The target is a TerB family tellurite resistance protein from Bacteroidota. Its binding site is a largely hydrophobic patch, formed by helices and an adjoining loop and bordered by acidic side chains.

Target sequence: MKTRKFNKVIAGYHILMIISNSDGEFSPEEGLMMVDYLSESFPFNVNLDNELEELSKLPRDEYYNHFVKAMGDFYEDSTEKERIDFLNKAVKMVIADKKITVEENQFLNELFNGWDIEHLEG

Starting minibinder, 67 residues: SLEELEKRKFPLTMKEKHAFIKVNIELKRIIRENGEGEKAFKRLVSQEKNVSDDLYEAMRKGLIVLQ

Co-folded model of the target and the binder:
């Protein structure tokens, strides 16, 4: 599974779950945004239990490397518009509870930098 | 109460966040198809193991939004 190539939807789920689990707090608004993302992207689906299994076994010192893998897989399976749209959703998820943590900001910056996106006001 | 409606953060584990997402994906589908949100909620939540008070409350707030 660590070497398994993700399609953009699975990669997106891994990205969002790592961001969400970077601190111990969760809002229903954050969760429902992920629900909408998955529902819009999978006509059906989704055996996310396999994805949870992989994510739940991931040691915290492996979060960054796993995040970078998921970013790369998303990039390879997406257009620039899709990456910008995803990043808008990720930012919206992070600010849903009005408090952005250092870890969340660091992961968001990885998306901006890794995907060469400077601004979202586009 | 109004203050209970204002609580928006829950200390959920990754497993609990996943359970929230899984339940609400299915709940959204059921509500769209036949509109019986409370009945579906009770059934789906009963199928989850070890639902903490925090997880339950988060899912209640999600149901309110979905309806």
């Amino acid at each position: 599974m660590k070497t398994r190539k993700f399609n953009k939807v699975i990669a997106g789920y891994h990205i969002l779950m790592i961001i969400s689990n970077s601190d111990g707090e969760f809002s229903p608004e954050e969760g429902l945004m992920m629900v909408d993302y998955l529902s819009e992207s999978f006509p059906f689906n989704v055996n996310l239990d396999n994805e949870l299994e992989e994510l739940s076994k991931l040691p915290r010192d492996e979060y960054y490397n796993h995040f970078v893998k998921a970013m790369g897989d998303f990039y390879e399976d997406s257009t620039e518009k899709e990456r910008i749209d995803f990043l808008n959703k990720a930012v919206k998820m992070v600010i849903a509870d009005k408090k952005i943590t250092v870890e969340e900001n660091q992961f968001l910056n990885e998306l901006f930098n890794g995907w060469d996106i400077e601004h979202l006001e586009g | 109460s109004l203050e209970e409606l204002e609580k928006r953060k829950f200390p959920l584990t990754m497993k609990e966040k996943h359970a929230f997402i899984k339940v609400n994906i299915e709940l959204k589908r059921i509500i769209r198809e036949n509109g019986e949100g409370e009945k579906a909620f009770k059934r789906l939540v009963s199928q989850e193991k070890n639902v903490s008070d925090d997880l339950y409350e988060a899912m209640r707030k999600g149901l309110i939004v979905l309806q």

Every structure and binding outcome here is a computational prediction, and none comes from an experiment. Each mutant is compared with the parent sequence, meaning the best design so far, and all swaps are in the binder.

What does K to R at position 17, in helix 2, do?

It is predicted to stabilize the complex. Lysine hydrogen bonds to the backbone of target S20 and rests against target F26. Arginine keeps these contacts and adds hydrogen bonds to the target's S20 and N21 side chains and E25 backbone, probably because its guanidinium group can donate in several directions. This mutant becomes the parent sequence.

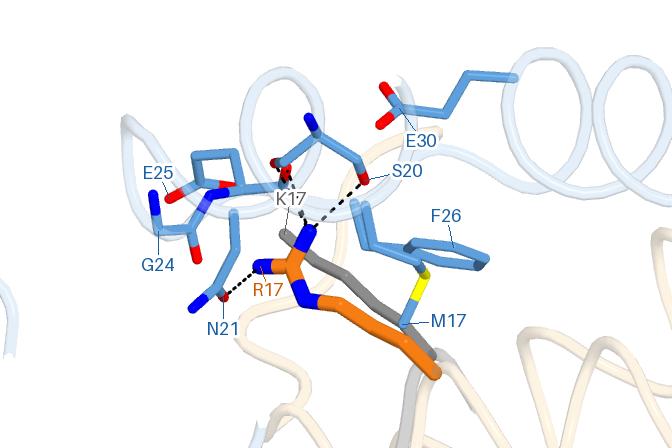
K to R at position 17, with the old side chain gray, the new one orange, and target residues including S20, N21, E25 and F26 blue. Dashes in these pictures mark polar contacts in a single prediction; the text follows the consensus of the predictions, so the two can differ.

How does H to M at position 18 fare alongside G to L at position 62?

The pair is predicted to destabilize the complex greatly. Methionine still touches target Y13 and L52 but loses histidine's hydrogen bonds to target Y13 and D49. In helix 4, the new leucine meets target L32, while binder F20 and N24 lose contact with it. Lost polar bonds or crowding could be responsible.

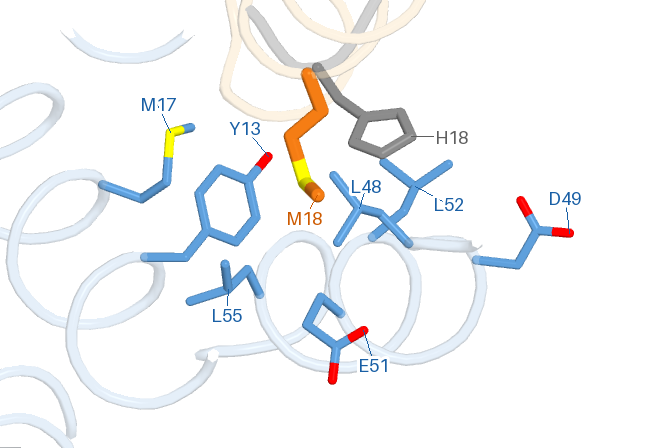
H to M at position 18, near target Y13, D49 and L52.

What about K to E at position 9 with H to F at position 18?

This mutant is predicted to destabilize the complex. In the binder's loop, K9 forms a salt bridge with target D97, whereas glutamate puts a negative charge beside target E25 and D97. Phenylalanine touches target L52 but cannot replace histidine's hydrogen bonds. Both swaps plausibly contribute.

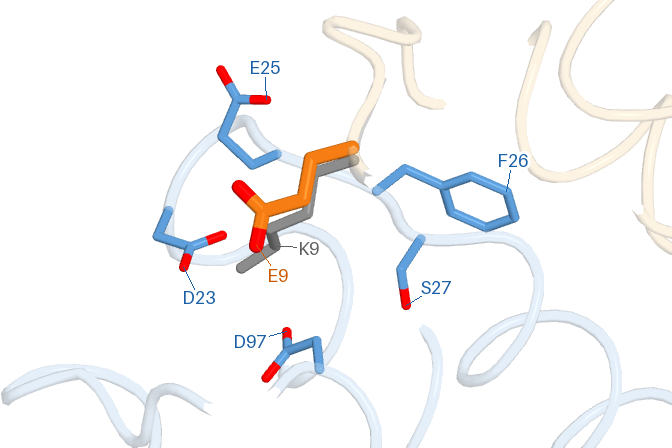
K to E at position 9, near target E25 and D97.

Does K to R at position 15, in helix 2, make a difference?

Predicted stability is about the same, so the parent sequence stays. Arginine keeps lysine's contact with target L52 and adds a salt bridge to target E53, while binder I21 loses touch with target Y13. An extra salt bridge need not bring a net gain.

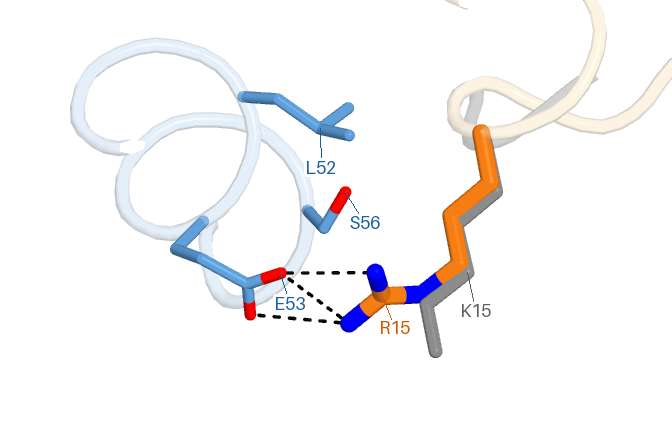
K to R at position 15, with target L52, E53 and S56.

What follows from L to G at position 66, in helix 4?

The swap is predicted to destabilize the complex severely. Leucine lies against target L32, while glycine makes no lasting target contact, and small gains elsewhere do not compensate. The likely cost is lost hydrophobic packing, perhaps compounded by glycine's tendency to loosen helices.

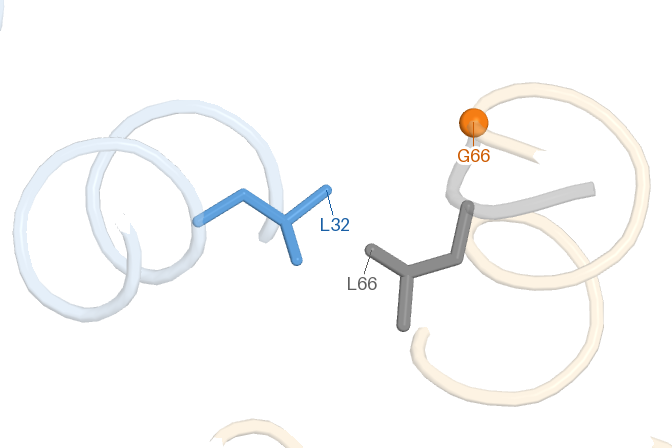
L to G at position 66, beside target L32.

What happens with F to I at position 10 and F to L at position 20?

Together they are predicted to destabilize the complex greatly. In the parent sequence, loop residue F10 shares a backbone hydrogen bond with target F26 and touches target P28, while F20 in helix 2 nestles among target F26, P28, G31 and L32. Smaller side chains may fill this space poorly, but the mutant cannot be placed reliably, so its contacts are unknown.

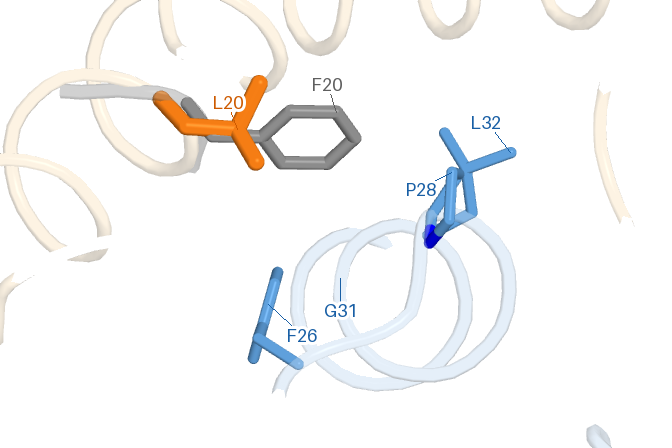
F to L at position 20, with target F26, P28, G31 and L32.

How does F to K at position 10 combine with N to I at position 24?

A large destabilization is predicted. Lysine loses phenylalanine's hold on target F26 and P28, and neighboring binder K9 lets go of target E25 and D97. Position 24, in helix 2, shifts its contact from target L32 to V35. Release of the loop is a plausible cause, though neither swap is tested alone.

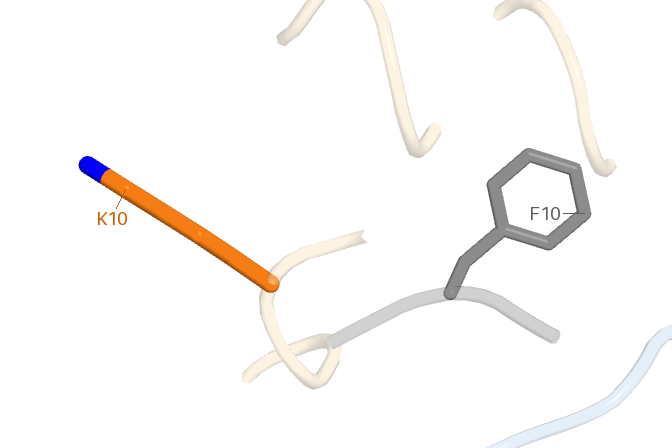
F to K at position 10, with the old binder overlaid on the new pose and no target residue near enough to draw.

What is the effect of E to K at position 6 with I to L at position 21?

These swaps are predicted to stabilize the complex, and both enter the parent sequence. Glutamate in helix 1 has no steady partner, but lysine forms a salt bridge and a backbone hydrogen bond with target E29. Binder K7 and R17 also gain salt bridges, to target E29 and E30 respectively. In helix 2, leucine keeps isoleucine's contact with target M34 but not with target Y13 or V35. Charge matching looks helpful, although this mutant cannot separate the swaps.

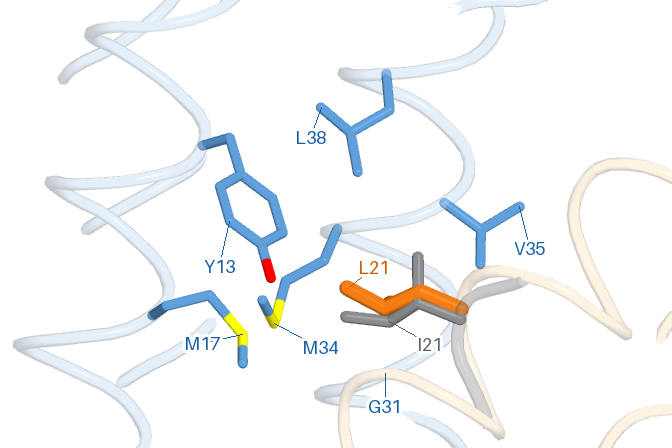
I to L at position 21, among target Y13, M34 and V35.

How does the complex respond to L to W at position 21?

Tryptophan is predicted to destabilize it greatly. Where leucine touches target M34, the ring also reaches target Y13, M17, G31, V35 and L38. However, binder H18 stops packing against target Y13, and binder K22 loses its salt bridge to target D49. The bulky ring may unseat helix 2 despite touching more of the target.

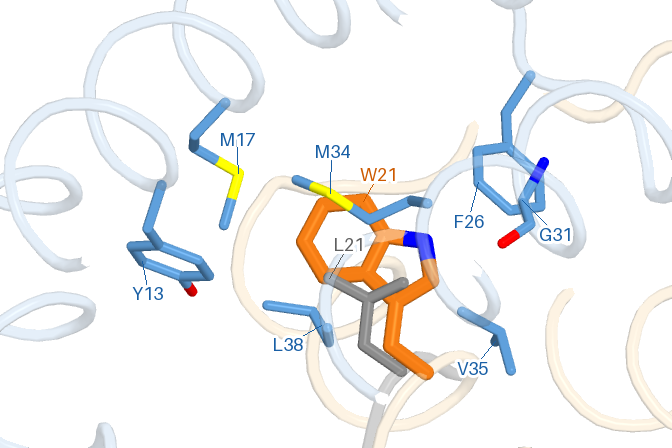
L to W at position 21, among target Y13, M17, G31, M34, V35 and L38.

What does K to E at position 6 do by itself?

This reversal is predicted to destabilize the complex. Position 6 loses its contacts with target E29, and the salt bridges from binder K7 and R17 disappear too. Because binder L21 remains, the comparison isolates a benefit of lysine over glutamate, probably from attraction to this acidic edge.

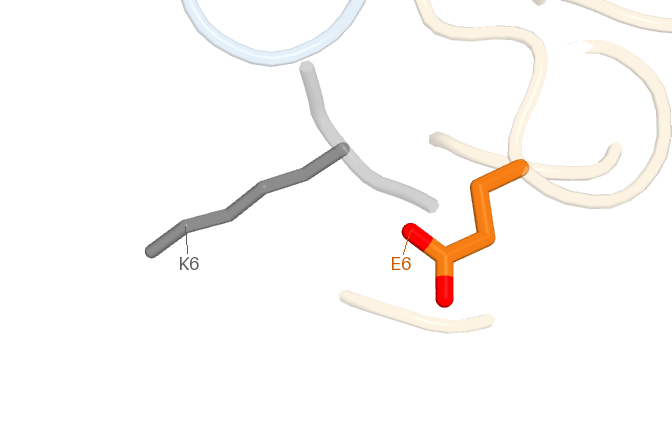
K to E at position 6, with the old binder overlaid on the new pose and no target residue near enough to draw.

Where do H to K at position 18 and G to W at position 62 lead?

They are predicted to destabilize the complex severely, leaving no trustworthy binding arrangement to inspect. Lysine may fail to reproduce histidine's hydrogen bonds to target Y13 and D49, and tryptophan may not fit where glycine just grazes target P28 and L32.

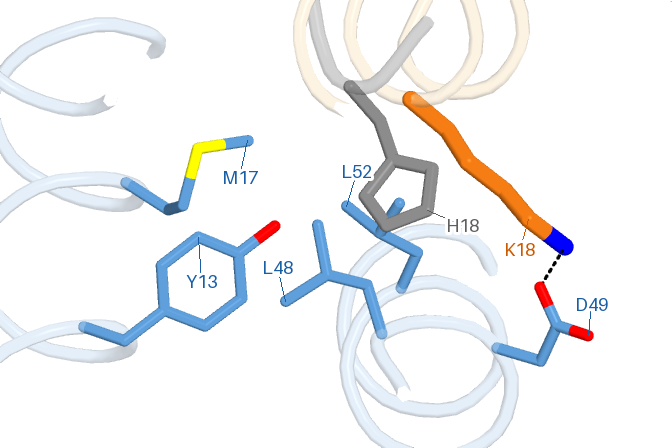
H to K at position 18, with target Y13, L48, D49 and L52.

What comes of R to L at position 8 plus V to Y at position 65?

The combination is predicted to destabilize the complex. Local contacts do not explain why: loop position 8 still only skims target F26, S27 and P28, and position 65 in helix 4 still meets target L32. Binder K6 does lose its hold on target E29, suggesting an indirect effect.

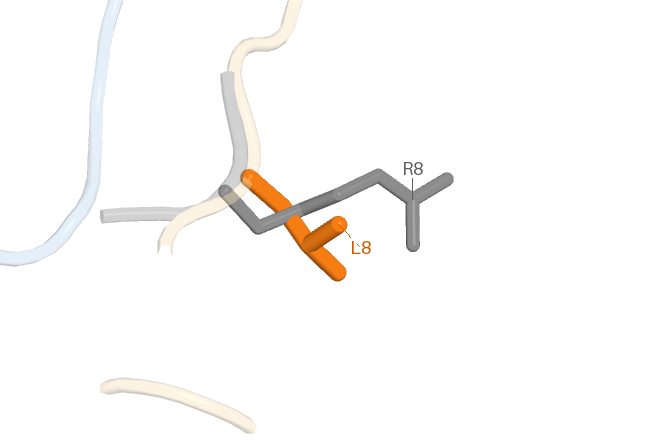
R to L at position 8, with no target residue close enough to show.

How does K to R at position 15 fare with F to W at position 20?

Destabilization is predicted. Arginine again pairs with target E53, and tryptophan extends phenylalanine's contacts to target V35. Meanwhile, binder N24 leaves target L32 and binder K6 loses its salt bridge. Since the arginine swap is neutral in an earlier parent sequence, the larger ring is the likelier cause.

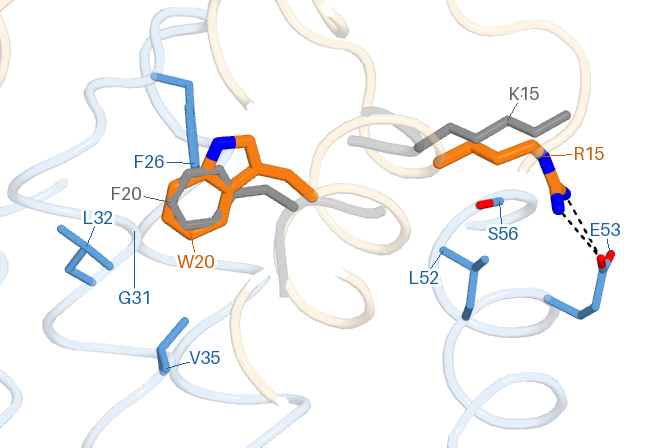
F to W at position 20 and K to R at position 15, with target F26, L32, V35, L52 and E53.

What happens with R to N at position 17?

Asparagine is predicted to destabilize the complex greatly. It still hydrogen bonds to the side chain of target S20 and touches target F26, but lacks arginine's bonds to the target backbone at S20 and D23 and its salt bridge to target E30. Together with the lysine comparison, this suggests that reach, positive charge and hydrogen bond donors matter here.

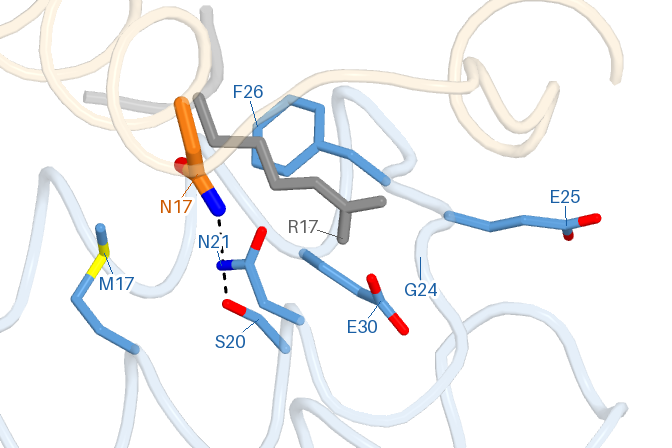
R to N at position 17, near target S20, N21, F26 and E30.

And what of K to N at position 9?

This swap is predicted to destabilize the complex. Asparagine still touches target E25 but gives up lysine's salt bridge to it and the hydrogen bond to the backbone of target D97. Binder K6 also disengages from target E29. A long, positive side chain seems better suited to these acidic neighbors.

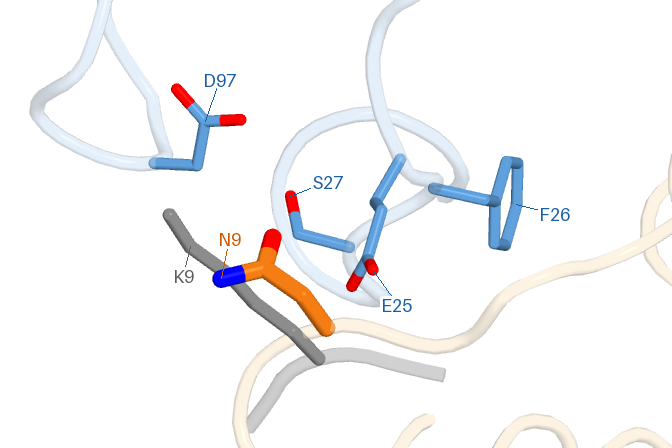
K to N at position 9, near target E25 and D97.

What do N to V at position 24 and I to W at position 25 do together?

Predicted stability is essentially unchanged, and neither swap is kept. Valine trades asparagine's contact with target L32 for V35. Next to it in helix 2, tryptophan retains isoleucine's contacts with target V35 and L38, reaches target S39, F42 and V46, and hydrogen bonds to target N45. Packing lost by binder H18 and F20 may offset these gains.

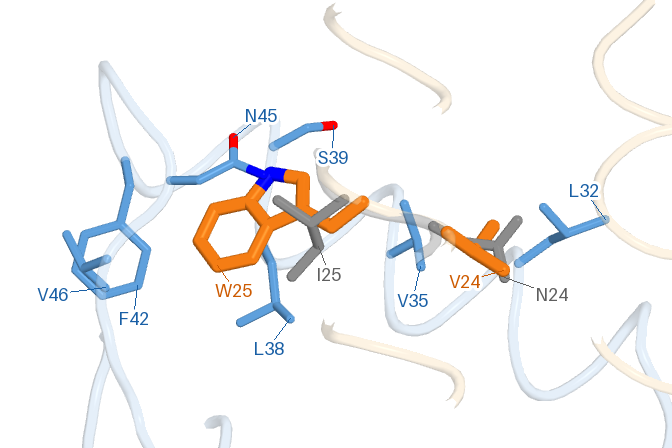
I to W at position 25 and N to V at position 24, with target L32, V35, L38, F42 and N45.

How does K to R at position 7, in helix 1, turn out?

The complex is predicted to be about as stable as before, so lysine stays. Either side chain forms a salt bridge with target E29. Binder K6 loses its own bridge to that residue, which suggests that this particular pairing is not essential.

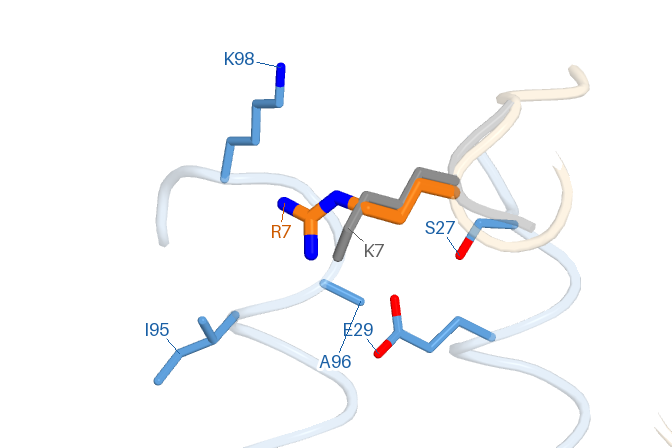
K to R at position 7, near target S27, E29 and A96.

What results from F to E at position 20 with L to Y at position 21?

The pair is predicted to destabilize the complex greatly, and the binder's placement becomes too uncertain to assign contacts. Glutamate would bring charge into phenylalanine's hydrophobic seat by target F26 and L32, while tyrosine may be too bulky for leucine's place against target M34.

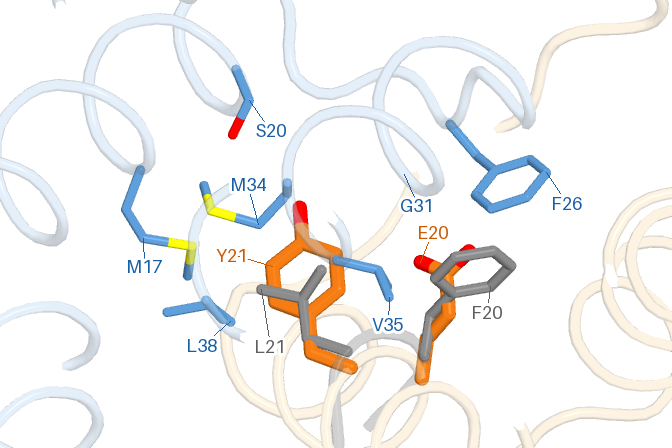
L to Y at position 21 and F to E at position 20, with target F26, G31, M34 and V35.

The best design in the series carries E to K at position 6, K to R at position 17 and I to L at position 21. Its interface is confidently modelled, and its complex is predicted to be far more stable than that of the starting design.

Its sequence: SLEELKKRKFPLTMKERHAFLKVNIELKRIIRENGEGEKAFKRLVSQEKNVSDDLYEAMRKGLIVLQ

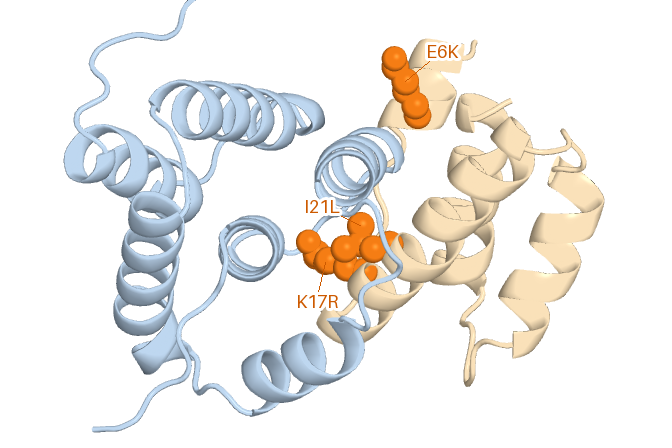
The whole final complex, with the target pale blue, the binder pale orange and side chains that differ from the start as orange spheres.

Against this target, the predictions favor a closely fitted hydrophobic center. Binder F10 and F20 cover the region around target F26 and P28, a medium aliphatic side chain at position 21 meets target M34, and binder L66 covers target L32. Around that center they favor arginine at position 17 for its hydrogen bonds and charge, and positive side chains at positions 6, 7 and 9 facing target E25, E29 and D97. Histidine at position 18 and glycine at position 62 look worth keeping, although the evidence for them, as for both phenylalanines, comes from paired swaps. Positions 15, 24 and 25 tolerate some variation.

The predictions argue against placing acidic residues at the acidic rim, shortening the side chains at positions 9, 17 or 66, and putting tryptophan at position 21 or, probably, position 20, where fit appears to matter more than added contact.